Designing an antibody Fv against a DUF6314 protein

A surface that mixes greasy side chains with charged ones poses a double problem: a binder must cover the nonpolar parts while finding partners for the polar groups it cuts off from water. The site on this target, a DUF6314 domain-containing protein from Alphaproteobacteria, was such a mixture. All structures and binding outcomes described here were computed, not measured.

Target sequence: MSVLDRFEGRWALKRDIFDLDSNWTGKLVGEAVFRRVGDWLELNERGTLKFAGLQAMEATRRYLWTSRDGLIDVHFDDERFFHRFDPSLPVAEASHLCEADLYDVRYVFDDADHWRAEWRVVGPRKDYRMVSRHSR

Starting Fv: VH: QVQLVQSGAEVKKPGASVKVSCKAFGYTFTHHHIHWVRQAPGQGLEWVGWINRKNGNTNYAQKFQGRVTMTRDTSISTAYMELSRLRSDDTAVYYCAREVTFFGSFDIWGQGTMVTVSS VL: DIQMTQSPSSVSASVGDRVTIACRASESIDNALNWYQQRPGKAPQLLIYAASNLHSGVPSRFSGSGSGTDFTLTINSLQPEDFATYYCQQDSKNPLTFGGGTKLEIK

Structure prediction before any mutation:
């Protein structure tokens, strides 16, 4: 069985966002849906993003996941490689440099139905931490 | 009401400088980066540069490097763009725009400031 | 720098028509593509962010699609108030860049 199988289906998504320099916080409430499409596991995220004092905004994102040798490769919507992690570890870390933006992620797998991705993103126009919590 | 209000139109001679102000209302100024975009008569939109909301760092389009200076005064929620050594092809409407955090889109624009450079 | 190419540069259409405007990036920008409407004598207004998300208050007849390098703005059932110039803009990397614009004229 593929390491991707455990993710397939619908997940409740709750995201906390911290702008590190202004103490401005945001939340997203929505869902993440993983669906098989050929050799890909297609991830679609959708939710409502709220920062204090800002009108609520729809936020959507699509990623493509595939597996190789028990590892998961995460790709952007246009199939460019993003990062790789080991889903068998209780905590897995990865990094990606996209031009001037550095993305660090830490996956934490609490159990089969609860996991999170903890992000740090630093770049010329970005400086935030984000925690994406998945549950079902 | 969230808005950006810019200083009034300017008429300048070649070689002079102009400083345009952009005052923010109705939101926390330091939550959003400010960008400057210009539009020559009958032409499209051209990005001039931006200023970081927190640290005041700037980045300018190459064609303006050395002639433009962007600053802000967080105590009065105001951003500034100064363009020096003006030429006739700097004649344009200059807009300030607020960047939406997490999205690089500009959701609030100033009304524009016409800068006319003529001999 | 990322070059943004819009087509067509102008289009004439009638009220009720469906209009499609294309925007191409010179390199992949994932979904970092925004669309603006500019009416004559006015500042631009945000229509769509992150390729496909409708900005608050924008009518549902507007939609955006695409990722990577090829993007499309679609206006279904064109209305008289849609007479304007439309710009795409990438926010993937500095310098931020705009397409050349598409002027929509009502026949």
């Amino acid at each position: 069985m593929s390491v991707l199988d455990r993710f397939e289906g619908r997940w409740a998504l709750k995201r906390d966002i911290f702008d590190l320099d202004s103490n401005w916080t945001g939340k997203l409430v929505g869902e993440a849906v993983f669906r098989r499409v050929g050799d890909w596991l297609e991830l679609n995220e959708r939710g409502t993003l709220k920062f204090a004092g800002l009108q609520a905004m729809e936020a959507t994102r699509r990623y493509l996941w595939t597996s190789r040798d028990g590892l998961i490769d995460v790709h952007f919507d246009d199939e460019r490689f993003f990062h790789r992690f080991d889903p068998s570890l209780p905590v897995a870390e990865a990094s990606h440099l996209c031009e001037a933006d550095l993305y660090d992620v830490r996956y934490v797998f609490d159990d089969a139905d609860h996991w999170r991705a903890e992000w740090r993103v630093v770049g010329p126009r970005k400086d935030y931490r984000m925690v994406s919590r998945h549950s079902r | 009401q969230v808005q950006l209000v810019q200083s009034g139109a300017e008429v300048k001679k070649p070689g002079a400088s102009v400083k345009v102000s952009c005052k923010a209302f109705g939101y926390t100024f330091t939550h959003h980066h400010i960008h400057w975009v210009r539009q020559a008569p009958g032409q499209g939109l051209e990005w001039v540069g931006w200023i970081n909301r927190k640290n005041g760092n700037t980045n300018y389009a190459q064609k303006f490097q050395g002639r433009v200076t962007m600053t802000r005064d967080t105590s009065i929620s105001t951003a500034y763009m100064e363009l020096s050594r003006l030429r006739s092809d700097d004649t344009a409407v200059y807009y300030c725009a607020r960047e939406v955090t997490f999205f690089g889109s500009f959701d609030i624009w100033g009304q524009g400031t016409m800068v006319t450079v003529s001999s | 720098d990322i070059q943004m190419t819009q087509s067509p540069s102008s289009v004439s259409a009638s009220v009720g028509d469906r209009v499609t405007i294309a925007c191409r990036a010179s390199e992949s920008i994932d979904n970092a593509l925004n669309w603006y409407q500019q009416r004559p004598g006015k500042a631009p207004q945000l229509l769509i962010y992150a390729a496909s998300n409708l900005h608050s208050g924008v009518p549902s007849r507007f939609s955006g699609s695409g990722s990577g390098t090829d993007f499309t703005l679609t206006i279904n059932s064109l209305q008289p108030e849609d007479f304007a110039t439309y710009y795409c803009q990438q926010d993937s990397k500095n310098p931020l860049t705009f397409g050349g614009g598409t002027k929509l004229e009502i026949k």

HC and LC mark the binder's heavy and light chains, and residues without either label belong to the target. Numbering is sequential along each chain. Each trial was built on, and compared with, the best design so far, called the reference.

Trial 1 made HC H32F + LC S28K. The histidine had rested against Trp24, and the serine had hydrogen-bonded to Asp78 and Arg80. The pair was predicted to strengthen binding and became the reference. HC Phe32 touched Leu54 as well as Trp24, while LC Lys28 lay along Asp78 and Arg80 and bonded to the Asp78 backbone. Wider nonpolar contact or a positive charge beside an aspartate may have helped, but neither mutation was tested alone.

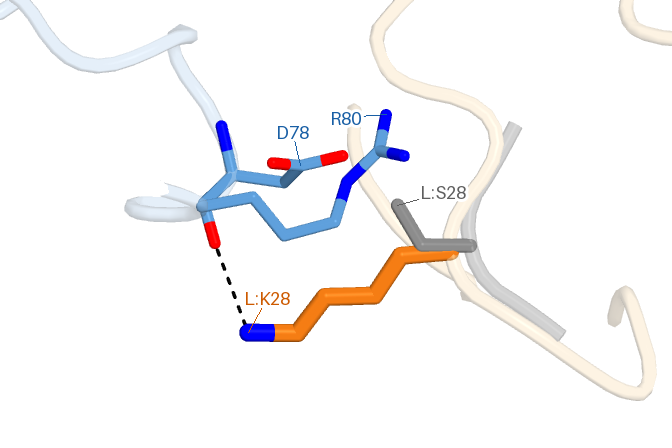
LC S28K beside Asp78 and Arg80, with the old side chain gray, the new one orange and target residues blue. Each close-up shows one of several predicted models, with close polar atoms joined by dashes; a bond that most other predictions lack is treated as absent in the text.

Trial 2 combined HC H33N + LC Y49N. The histidine had pressed against Arg125 and bonded to its backbone, and the tyrosine had covered Met57 and bonded to the Glu58 backbone. The result was a large predicted loss. The asparagines only grazed Arg125 and Met57, probably being too small to replace the rings.

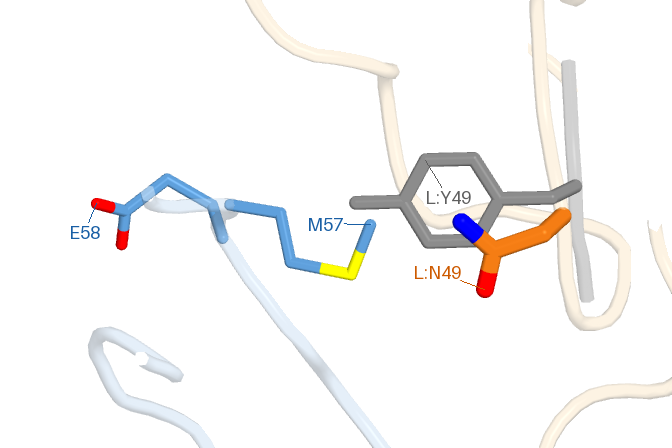
LC Y49N with target Met57 and Glu58.

Trial 3, HC F103Y, added a hydroxyl to a ring lying against Leu49, Met57 and Ala59. Predicted binding was essentially unchanged, and the reference stayed. The tyrosine kept only the Met57 contact, and the contacts did not explain why this cost so little.

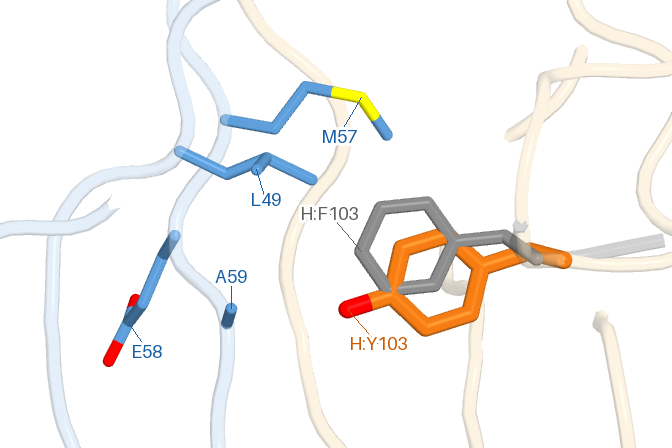
HC F103Y among target Leu49, Met57, Glu58 and Ala59.

Trial 4, HC H33T, replaced the histidine that held Arg125. This was predicted to weaken binding greatly. Threonine made no stable target contact, suggesting that histidine's reach, and its ability to pack and hydrogen-bond at once, mattered here.

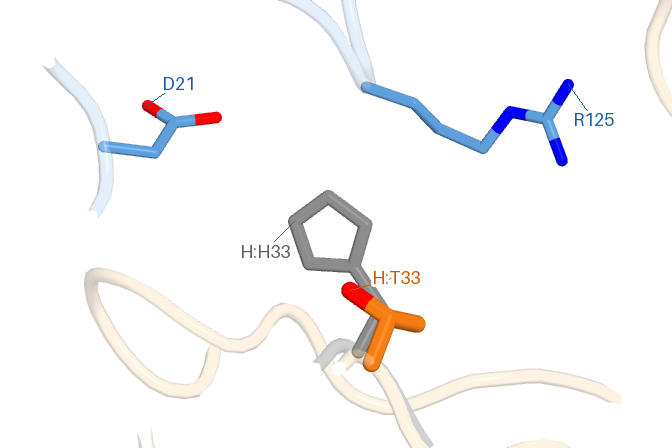
HC H33T with target Asp21 and Arg125.

Trial 5, HC T101I, changed a CDR-H3 threonine that only brushed Asp19 and Trp24. A predicted gain followed, and the mutation was carried forward. Isoleucine settled against Trp24, and HC Lys54 gained a salt bridge to Asp19. A larger, wholly nonpolar side chain probably suited the indole ring better.

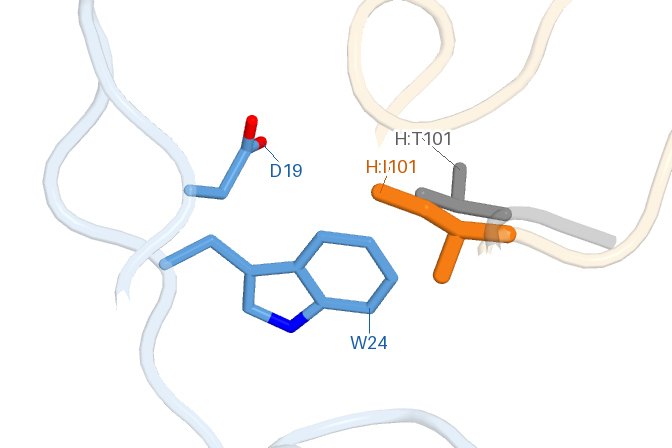
HC T101I near target Asp19 and Trp24.

Trial 6, LC Y49F, removed the hydroxyl from the framework tyrosine that touched Met57 and Glu58 and bonded to the latter's backbone. It was predicted to strengthen binding and joined the reference. Phenylalanine kept Met57 without the hydrogen bond, while LC Asn53 gained a bond to the Thr60 backbone. The ring seemed to be the useful part; a hydroxyl's bond does not always repay the cost of leaving water.

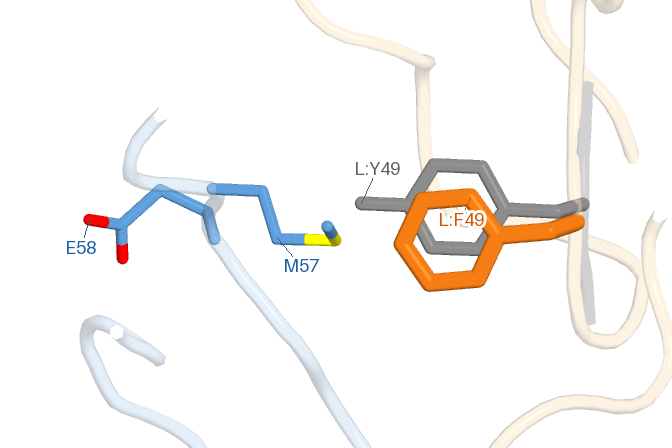
LC Y49F with target Met57 and Glu58.

Trial 7 made HC N52K + HC F102Y. The asparagine had bonded to the Pro124 backbone, and the phenylalanine had nestled among Ile17, Phe51, Tyr128 and Met130. The predicted loss was large. Lysine merely skimmed Pro124, whereas tyrosine kept the ring's neighbours and added Leu49. The missing hydrogen bond was a likely cause, though this trial could not separate the mutations.

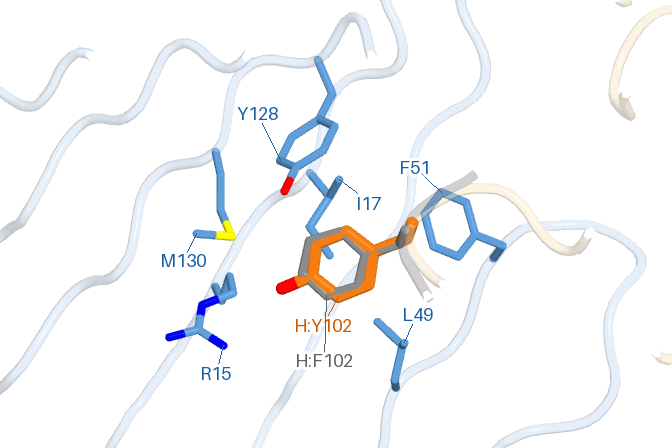
HC F102Y among target Ile17, Leu49, Phe51, Tyr128 and Met130.

Trial 8 tested HC N52K alone, again replacing the partner of the Pro124 backbone. This sufficed for a large predicted loss. The hydrogen bond vanished, and HC Lys54 lost its salt bridges to Asp19 and Asp21, although HC Arg53 gained one to Asp21. A long cation probably both missed the backbone and disturbed an already positive loop.

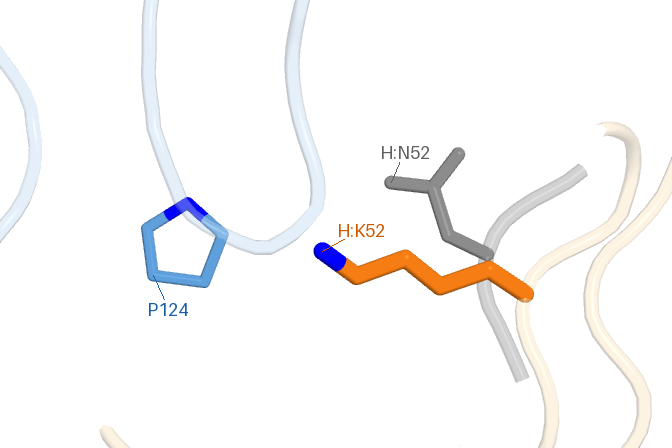
HC N52K beside target Pro124.

Trial 9 paired HC H31K + LC D30S. The histidine had touched Trp24 and bonded to the backbones of Ser22 and Asn23. The aspartate had formed a salt bridge with Arg61 and touched Phe76, though it sat near the like charge of Asp78. Binding was predicted to weaken sharply. Lysine kept only Trp24, and serine hydrogen-bonded to Arg61 and Asp77 without the salt bridge or the Phe76 contact. Either mutation could have contributed.

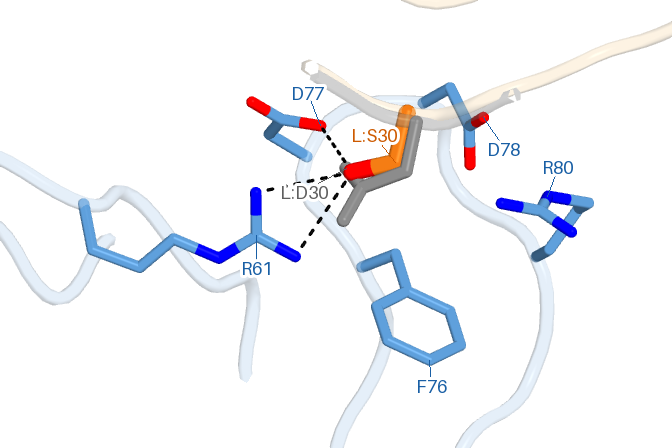
LC D30S with target Arg61, Phe76, Asp77 and Asp78.

Trial 10, HC N52K + LC D30S, replaced the partners of Pro124 and Arg61 together. It gave a large predicted loss. Lysine again lacked the backbone bond, and serine again traded a salt bridge for a hydrogen bond. Since HC N52K was so costly alone, the serine evidently offered no rescue, but its own effect remained unknown.

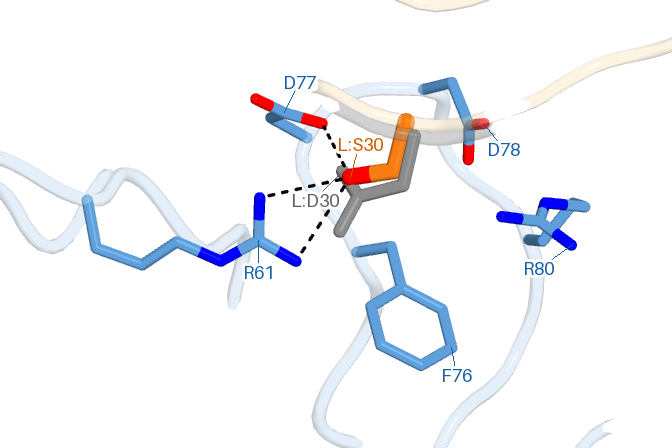
LC D30S near target Arg61, Phe76, Asp77, Asp78 and Arg80.

Trial 11 isolated HC H31K, at the histidine bonded to the Ser22 and Asn23 backbones. By itself it was predicted to weaken binding greatly. Lysine leaned on Ser22 and Trp24 without those bonds, and HC Arg53 and HC Lys54 lost their links to Ser22 and Asp19, respectively. Simple contact apparently could not replace well-aimed hydrogen bonds.

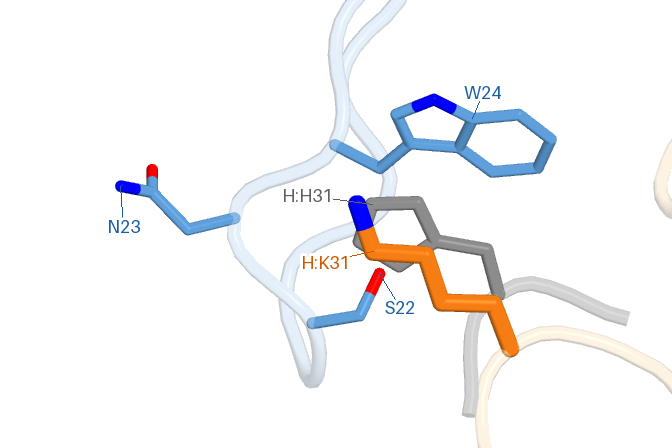
HC H31K beside target Ser22, Asn23 and Trp24.

Trial 12, LC D91L, altered a residue that bonded to Arg125 through its own backbone. The outcome was a predicted loss. Leucine preserved that bond, but LC Asn94 lost its bond to Arg125. The aspartate may have helped to shape the loop or to offset the arginine's charge.

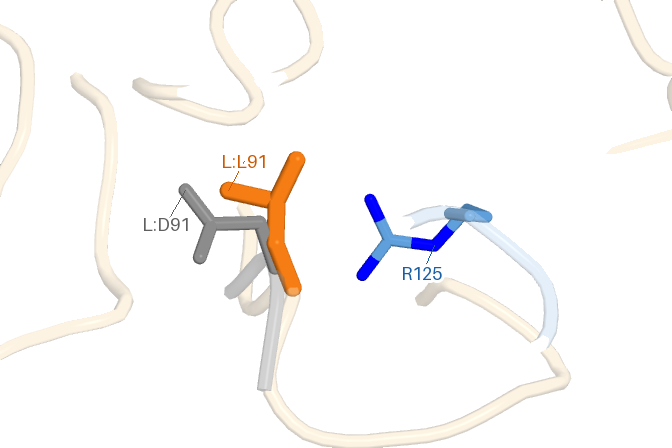
LC D91L with target Arg125.

Trial 13 made HC H31K + HC S105A. The histidine had engaged Ser22, Asn23 and Trp24, while the serine had no lasting target contact. A large predicted loss resulted. Alanine likewise found no partner, and lysine again lacked the backbone bonds, so HC H31K was probably explanation enough.

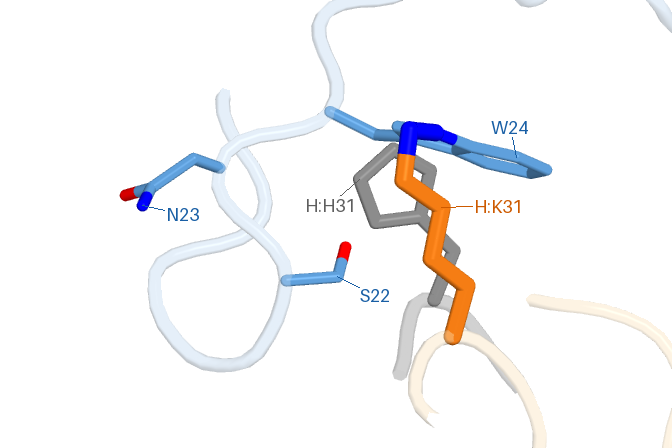
HC H31K with target Ser22, Asn23 and Trp24.

Trial 14 tested HC F102Y alone, at the ring surrounded by Ile17, Phe51, Tyr128 and Met130. It was predicted to weaken binding. Tyrosine kept these contacts and added Leu49, but hydrogen bonds from HC Arg53 to Ser22 and from HC Arg98 to Gly53 disappeared. Placing a hydroxyl in this nonpolar patch probably cost more than the extra contact returned.

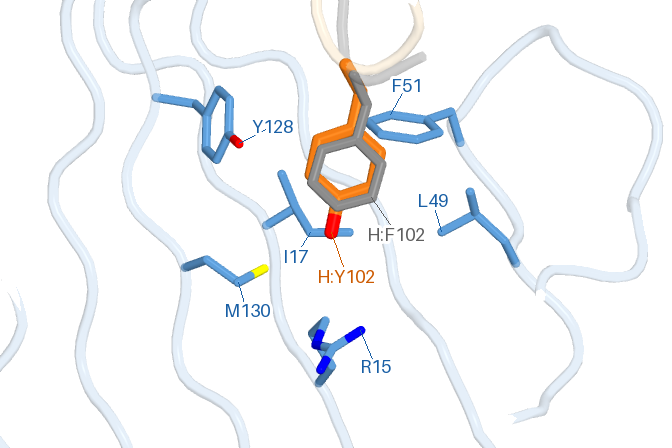
HC F102Y with target Arg15, Ile17, Leu49, Phe51, Tyr128 and Met130.

The best design was the reference from trial 6, carrying HC H32F + HC T101I + LC S28K + LC Y49F, a large predicted gain over the start with a confidently modelled interface.

Final Fv: VH: QVQLVQSGAEVKKPGASVKVSCKAFGYTFTHFHIHWVRQAPGQGLEWVGWINRKNGNTNYAQKFQGRVTMTRDTSISTAYMELSRLRSDDTAVYYCAREVIFFGSFDIWGQGTMVTVSS VL: DIQMTQSPSSVSASVGDRVTIACRASEKIDNALNWYQQRPGKAPQLLIFAASNLHSGVPSRFSGSGSGTDFTLTINSLQPEDFATYYCQQDSKNPLTFGGGTKLEIK

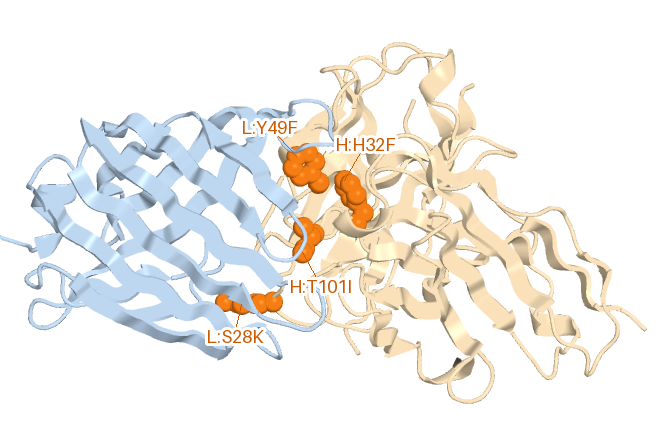
The final complex, with the target pale blue, the binder pale orange and side chains that differ from the start as orange spheres.

Overall, the predictions favored nonpolar side chains against the target's greasy patches: isoleucine at HC 101 on Trp24, phenylalanine at LC 49 on Met57, and phenylalanine over tyrosine at HC 102, while HC 103 accepted either ring. HC Phe32 by Leu54 and LC Lys28 by Asp78 were favored as a pair.

Where the target offered backbone, the predictions favored keeping well-fitted hydrogen-bonding side chains: HC His31 for Ser22 and Asn23, HC Asn52 for Pro124, and HC His33 for Arg125. Salt bridges from HC Arg53, HC Lys54, HC Glu99, LC Asp30 and LC Lys93 also lined the modelled interface, though none was tested alone. The choices to avoid were lysine at HC 31 or HC 52, a small side chain at HC 33, a hydroxyl on the HC 102 ring, and leucine in place of LC Asp91.